# Shaping a minibinder for a Streptomyces protein

The target is a putative restriction endonuclease domain-containing protein from an unclassified Streptomyces.

Target sequence: MSAPMSYRPDVFRMILEVTSSNWADDTGTKVDAYARADVPVYVIADRHHDEVVIYTDPRAARYRLRRTFKRGTTLPLPDHLGVNIELSVDMLLD

Starting minibinder sequence: MSEEEILEELLRAVSSGRPQERIRDIRELFSTEDESFYRYVLEDGGSILVYRRRGRLVIFPGRFPFTEEEIEANFRAARELLR

A model of the two together, with the target as the first chain:
């Protein structure tokens, strides 16, 4: 009998943060904490640098993938259990 | 751009590939000045859960109906992530 399935292990989770300040000051701490919690997707709409950063593939308290997207493109979220989501980078940054 | 506009984009994106899809129901599960937790019920019976606090969102764009126990657990987990 497994532990209660209070959250579904197959449930896709993401954290989205919108920032206009220099986020580098505390990003390492948050990035590590979210990876340690096995949050599959962490997205930062970084209005300070005019870009969107996505962290994926958390393993051993560390995201294995980091990608950056510019205006005029769309951000594809990882296809997890058949969910196909794309976000407008311009919308996230405007 | 407000968190509300971002949420609208996510809801539209989740409904892509399902023409004429509408959100069947919106349930405010918890709300204060600093945080909110919403359940968006889709036409196909799936749900999206969104926890918001201070410019950050925890989004559960799942495809499964959530039980009440799962909703409670996801709320607690989201609050811990964004405390």

All structures and binding effects described here are computed predictions, not laboratory measurements.

## The binder's helices and N-terminus

Round 1 makes two substitutions in the binder, A13→E and L81→Y. Against the parent sequence, meaning the best design so far, the variant loses on predicted affinity. Binder A13, in the first helix, rests against target I85, while binder L81, in the second, meets target V39. A charge and a bulky ring may suit these nonpolar spots poorly, but the variant cannot be placed reliably on the target, so its contacts are unknown.

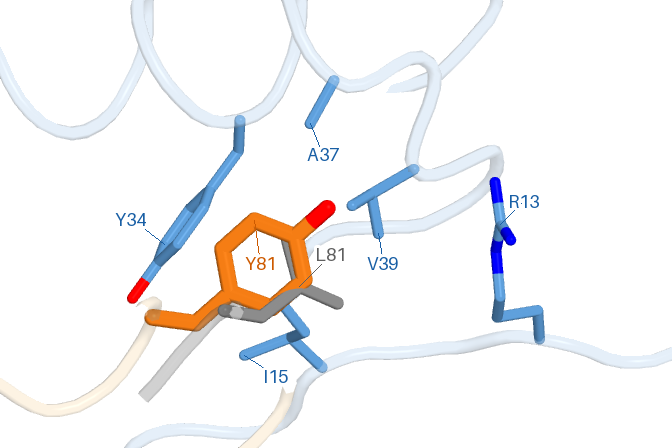
Binder L81→Y, with the old side chain in gray, the new one in orange, and target residues including I15, Y34 and V39 in blue. The close-ups each come from a single predicted structure, whose polar contacts are dashed; the text counts only contacts that most of the models share.

In round 2, F64→N, F66→Y and L82→F are together predicted to weaken binding. The parent's loop residues F64 and F66 lie against target R8 and V11 respectively, and its L82 grazes target I15 and Y34. No dependable structure emerges to show whether the more polar loop or the larger helix residue is responsible.

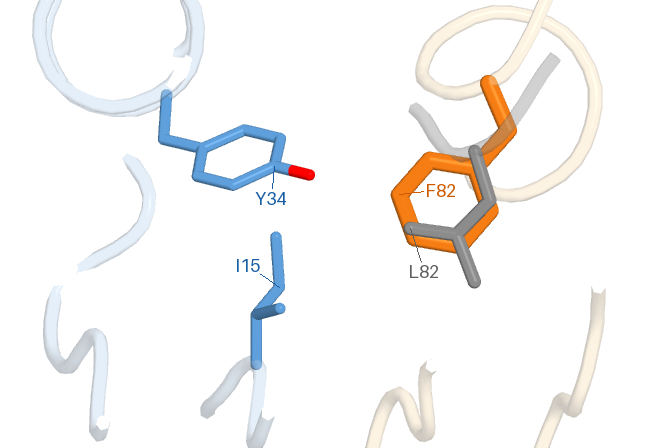
Binder L82→F beside target I15 and Y34.

Round 3 combines L10→Q, E69→D and A73→G, and the modelled interaction is essentially unaffected. Binder position 10 trades target L87 for L92, D69 brushes target S6, and G73 keeps only a trace of alanine's contact with that serine. Binder M1 also loses a backbone hydrogen bond to target D94. The set is tolerated, but a tie leaves the parent in place.

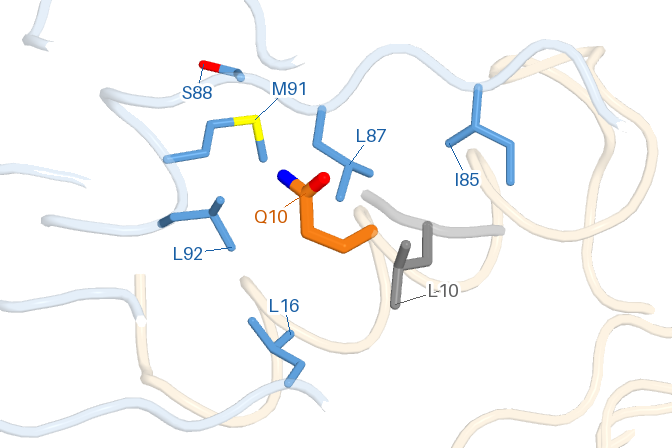
Binder L10→Q among target residues including L16, L87 and L92.

M1→K, applied in round 4, yields a binder predicted to be equivalent to the parent. Lysine keeps the backbone hydrogen bonds to target R47 and D94, still touches M91, and adds some packing against D94. Those bonds use the binder's main chain, which may be why the swap matters so little. M1 stays.

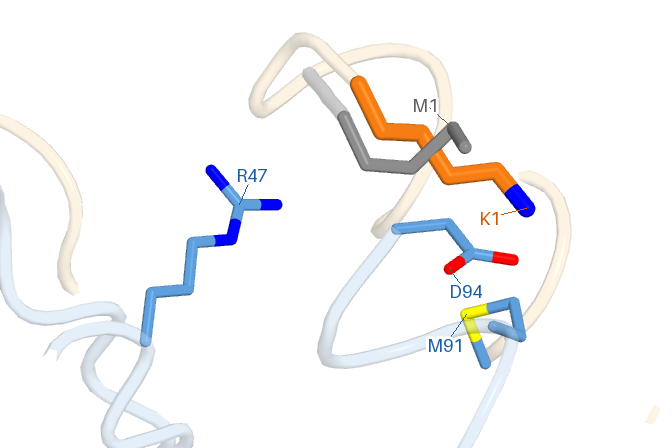
Binder M1→K with target R47, M91 and D94.

## The pairing strand and the second helix

Round 5's variant, I59→V with F64→N, shows poorer predicted binding. I59 sits in the binder's fourth strand, which pairs with a target strand, and it both contacts target M14 and hydrogen bonds to its backbone. Valine offers one carbon less for packing, and asparagine removes the ring beside target R8. Either could matter, but the variant's position on the target is uncertain.

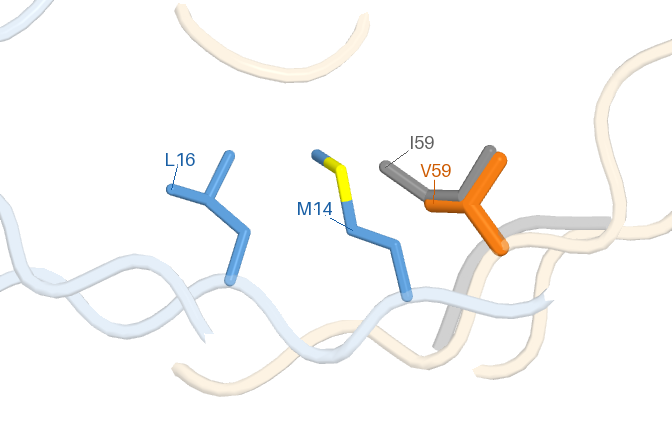
Binder I59→V next to target M14 and L16.

Round 6 tries F60→Y, E70→D and L81→M, and the variant loses to the parent on computed affinity. Binder F60 lies across target V11 and R13, E70 forms a salt bridge with target R8, and binder L81 touches target V39. The substitutions look conservative, yet each alters polarity, reach or shape. Without a trustworthy model of the complex, the loss cannot be traced to a contact.

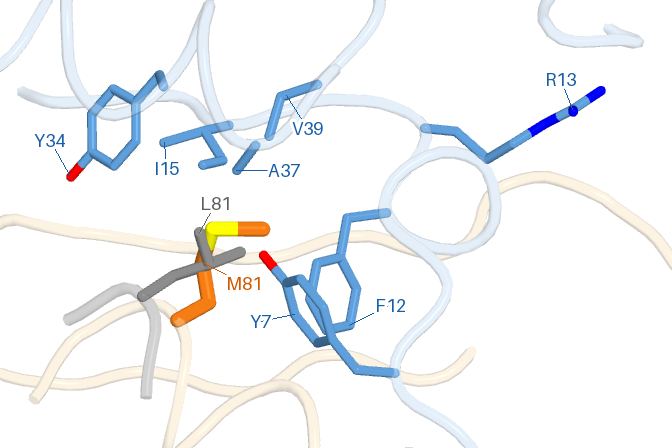
Binder L81→M near target residues including I15, Y34, A37 and V39.

With F64→Y and E70→K in round 7, the predicted interaction is about the same. Binder Y64 has no stable partner, and K70 gives up the salt bridge with target R8 to lean on Y7. Meanwhile, binder P61 gains a contact with target L81. The bridge appears dispensable here, which cautions against blaming round 6 on position 70 alone. The parent is kept.

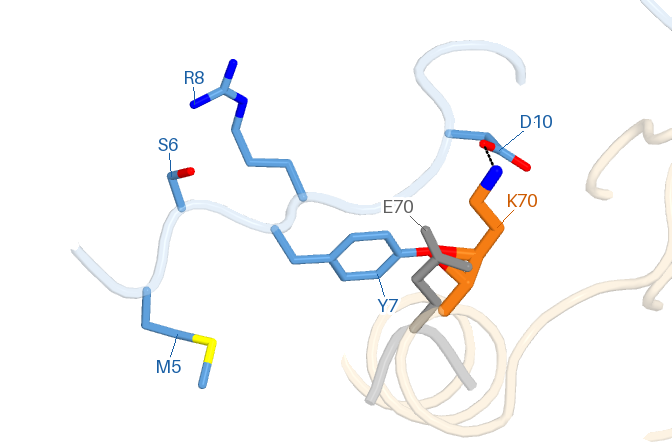
Binder E70→K alongside target M5, S6, Y7, R8 and D10.

Round 8 applies A73→T and L82→Y, yielding what is expected to be a looser binder. In the binder's second helix, A73 sits against target S6 and L82 lightly touches target I15 and Y34. Both replacements are larger, and threonine is less comfortable in helices than alanine. Crowding or strain is plausible, though the variant settles into no convincing arrangement that could confirm it.

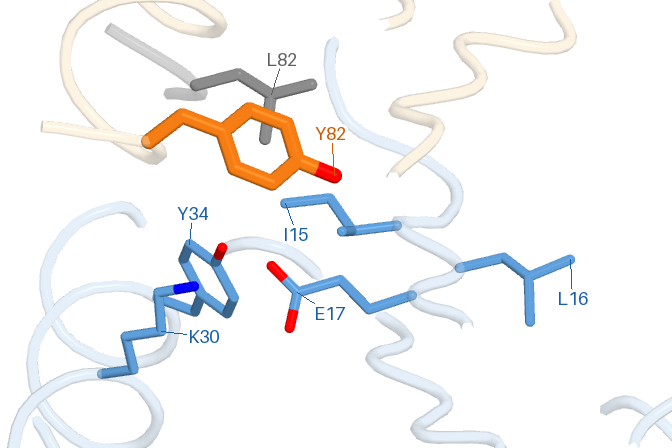
Binder L82→Y with target residues including I15, K30 and Y34.

## Both ends of the pairing strand

Round 9 introduces V14→I and G55→N, and the variant shows far better predicted binding. Binder I14 contacts target I85, as valine does. In the loop leading into the pairing strand, G55 only skims target L16, E17 and V18, whereas N55 hydrogen bonds to the backbone of V18 through both its main chain and its side chain.

Asparagine seems to extend the strand pairing, and isoleucine may fill its nonpolar site more fully, although their contributions are not separated. Both substitutions enter the parent sequence.

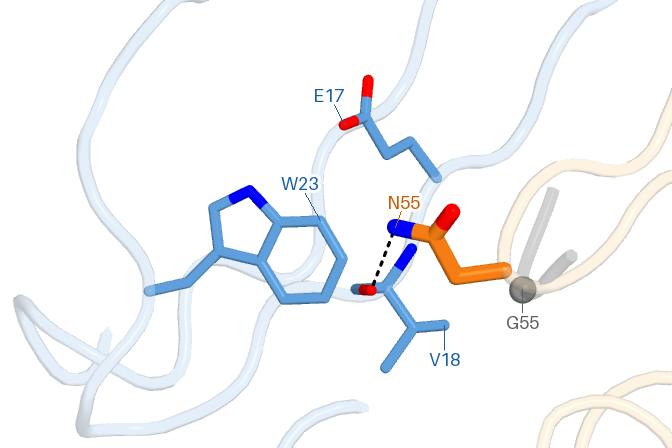
Binder G55→N beside target E17, V18 and W23.

In round 10, the variant with I14→Q, R56→I and L81→K loses heavily to the new parent on predicted affinity. The binder sits differently on the target, with Q14 meeting target W23 and K30 instead of I85. Binder R56's contact with target E17 and hydrogen bond to Y34 give way to I56 against target M14 and V83. Binder K81 finds no lasting partner, whereas leucine nestles among target I15, Y34 and V39. Changing the chemical character of three interface residues at once probably undermines the original arrangement.

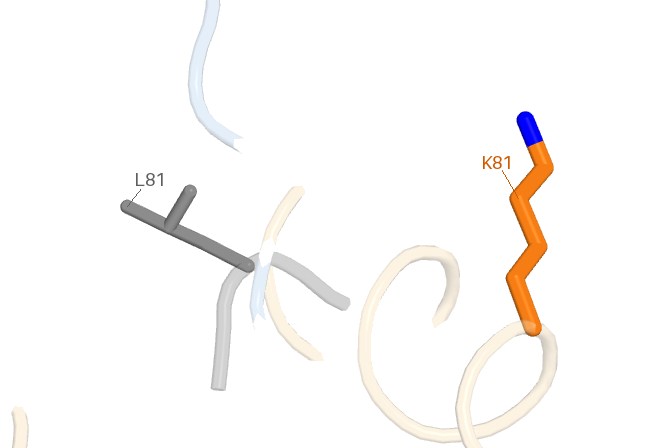
Binder L81→K, with the old binder overlaid on the new pose and no target residue close enough to draw.

Round 11's lone substitution, G62→L, is predicted to leave binding unchanged. Glycine, at the far end of the binder's strand, just grazes target L81, and leucine makes no consistent contact. A nonpolar side chain generally helps only when it has a surface to bury itself against. The parent keeps G62.

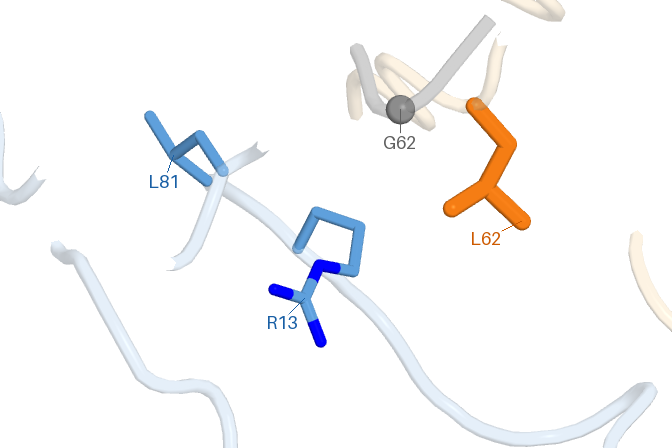
Binder G62→L near target R13 and L81.

Round 12 makes P61→M, and the modelled interaction benefits greatly. Proline touches target L81, but it lacks the backbone NH that a strand uses to donate a hydrogen bond. Methionine forms a backbone hydrogen bond with target F12 and lays its side chain against F12 and I85.

The binder also shifts. Its I6 reaches target L16, its R63 gains a backbone hydrogen bond to target D10 and a contact with target L81, and its own L81 leaves target Y34. The gain belongs to this one substitution, probably through both longer strand pairing and added nonpolar packing. M61 is carried forward.

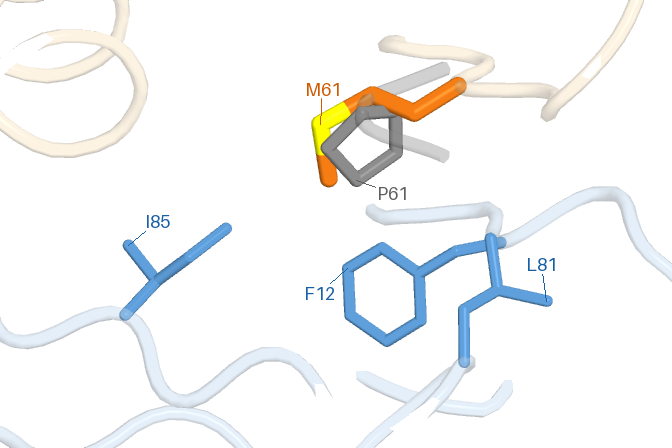
Binder P61→M with target F12, L81 and I85.

## The target's N-terminal loop and the binder's termini

Round 13 applies M1→L, G62→L and L82→I, yielding a much looser binder in the prediction. Locally, little looks amiss: binder L1 keeps its backbone bond to target R47, L62 meets target V11, and I82 still touches target Y34. Elsewhere, binder M61 gains target L81, but I6 loses target L16, and binder R63 and F64 lose their backbone hydrogen bonds to target D10 and R8. These indirect losses may explain the drop. G62→L is neutral on the earlier parent, and no single substitution can be blamed here.

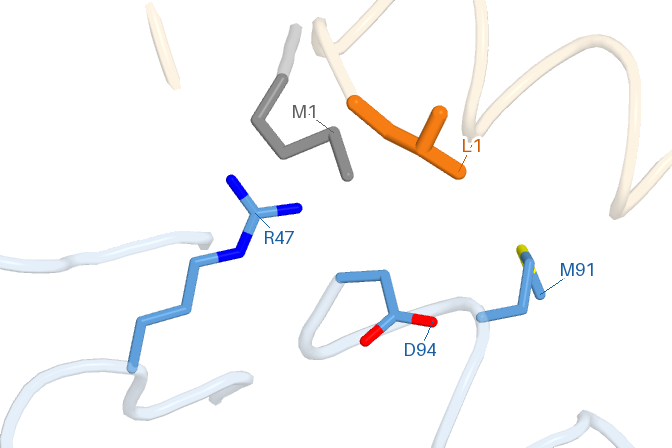
Binder M1→L beside target R47, M91 and D94.

The round 14 variant, with E3→I, G62→R and F64→R, shows better predicted binding. In the parent, G62 only skims the target's N-terminal loop, while F64 touches target D10 and bonds to R8 through its backbone. Now both arginines form salt bridges with target D10, and R62 also lies against target V11. Binder R63 exchanges its earlier contacts for a hydrogen bond to the backbone of target L81.

Attraction to D10 plausibly outweighs the arginines' closeness to the positively charged target R8. Binder I3 only brushes target V18, where E3 has no regular contact, but it may contribute too. All three join the parent sequence.

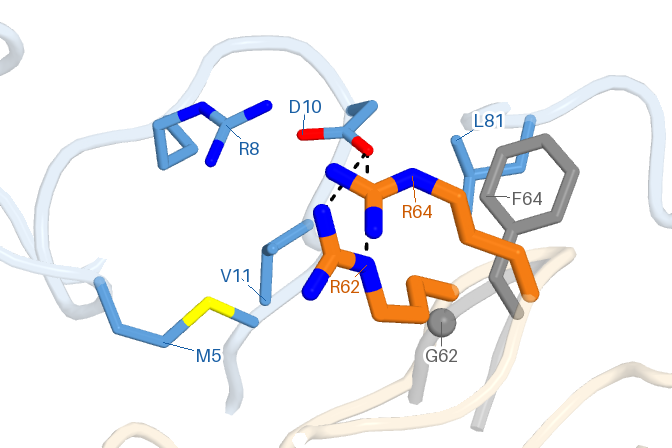
Binder G62→R and F64→R with target residues including R8, D10 and V11.

## The faces of the binder's helices

Round 15 tests I6→H, A13→S and V58→S, and the variant loses on predicted affinity. Binder I6 sits among the nonpolar target residues L16, M91 and L92. Histidine instead contacts target V18 and L92 and hydrogen bonds to R47 and the L92 backbone. Binder S13 adds a bond to the backbone of target E86, while position 58 remains in only faint contact with target M14 and I15.

Farther away, binder R62 loses its salt bridge with target D10. The new hydrogen bonds may not repay that loss and the reduced nonpolar character, since polar groups must give up water to form them.

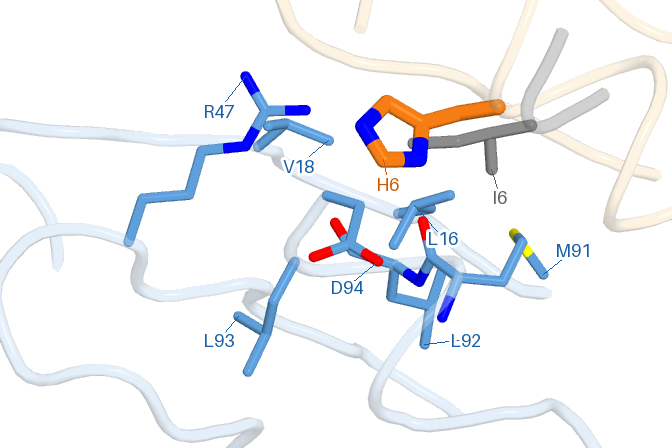
Binder I6→H among target residues including L16, V18, R47 and L92.

In round 16, N74→H is predicted to make no real difference to binding. Binder N74 rests on target M5, whereas histidine only grazes target V11. Binder A77 picks up the M5 contact, perhaps compensating, and the parent stands.

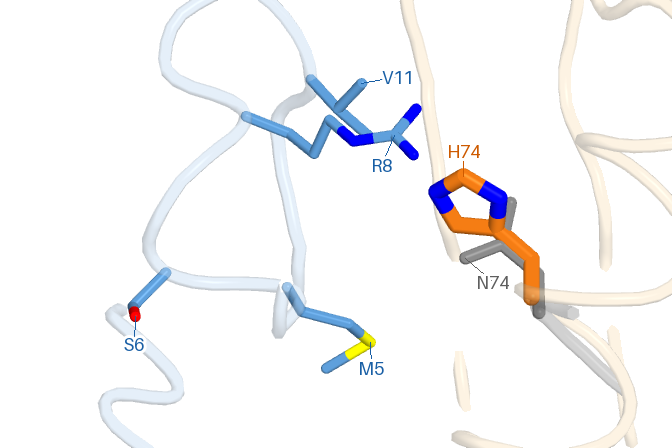
Binder N74→H near target M5, S6, R8 and V11.

## The whole interface

The best design is the round 14 variant, predicted to bind far better than the start and modelled with a confident interface. It carries E3→I, V14→I, G55→N, P61→M, G62→R and F64→R.

Final sequence: MSIEEILEELLRAISSGRPQERIRDIRELFSTEDESFYRYVLEDGGSILVYRRRNRLVIFMRRRPFTEEEIEANFRAARELLR

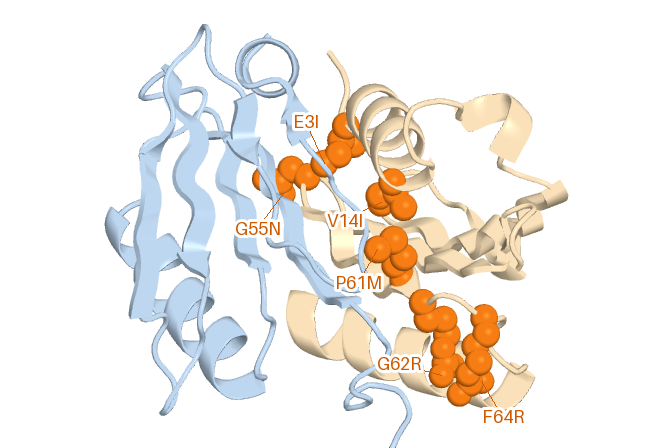
The final complex, with the target in pale blue, the binder in pale orange and the side chains that differ from the start as orange spheres.

Above all, the predictions favor a binder strand that pairs with the target from F12 to V18. Binder N55, L57, I59 and M61 make backbone hydrogen bonds with target V18, L16, M14 and F12 respectively. The clearest evidence is at position 61, where methionine supplies a free backbone NH and a nonpolar side chain. Asparagine at 55, able to bond to the target backbone, shares the other large gain with I14.

Around that strand, the models favor nonpolar side chains: binder I6 against target L16, M91 and L92, binder I14 against target I85, binder F60 and F66 against target V11, and binder L81 against target I15 and V39. Binder R56 supplies a hydrogen bond to target Y34, and arginines at 62 and 64 appear to suit target D10.

The predictions argue against proline at binder position 61. More tentatively, because the evidence comes from combined substitutions, they discourage polar residues at 6, 13 and 14, and replacing the leucines at 81 and 82. Extra hydrogen bonds do not by themselves ensure tighter predicted binding; here they accompany gains when the nonpolar core is preserved.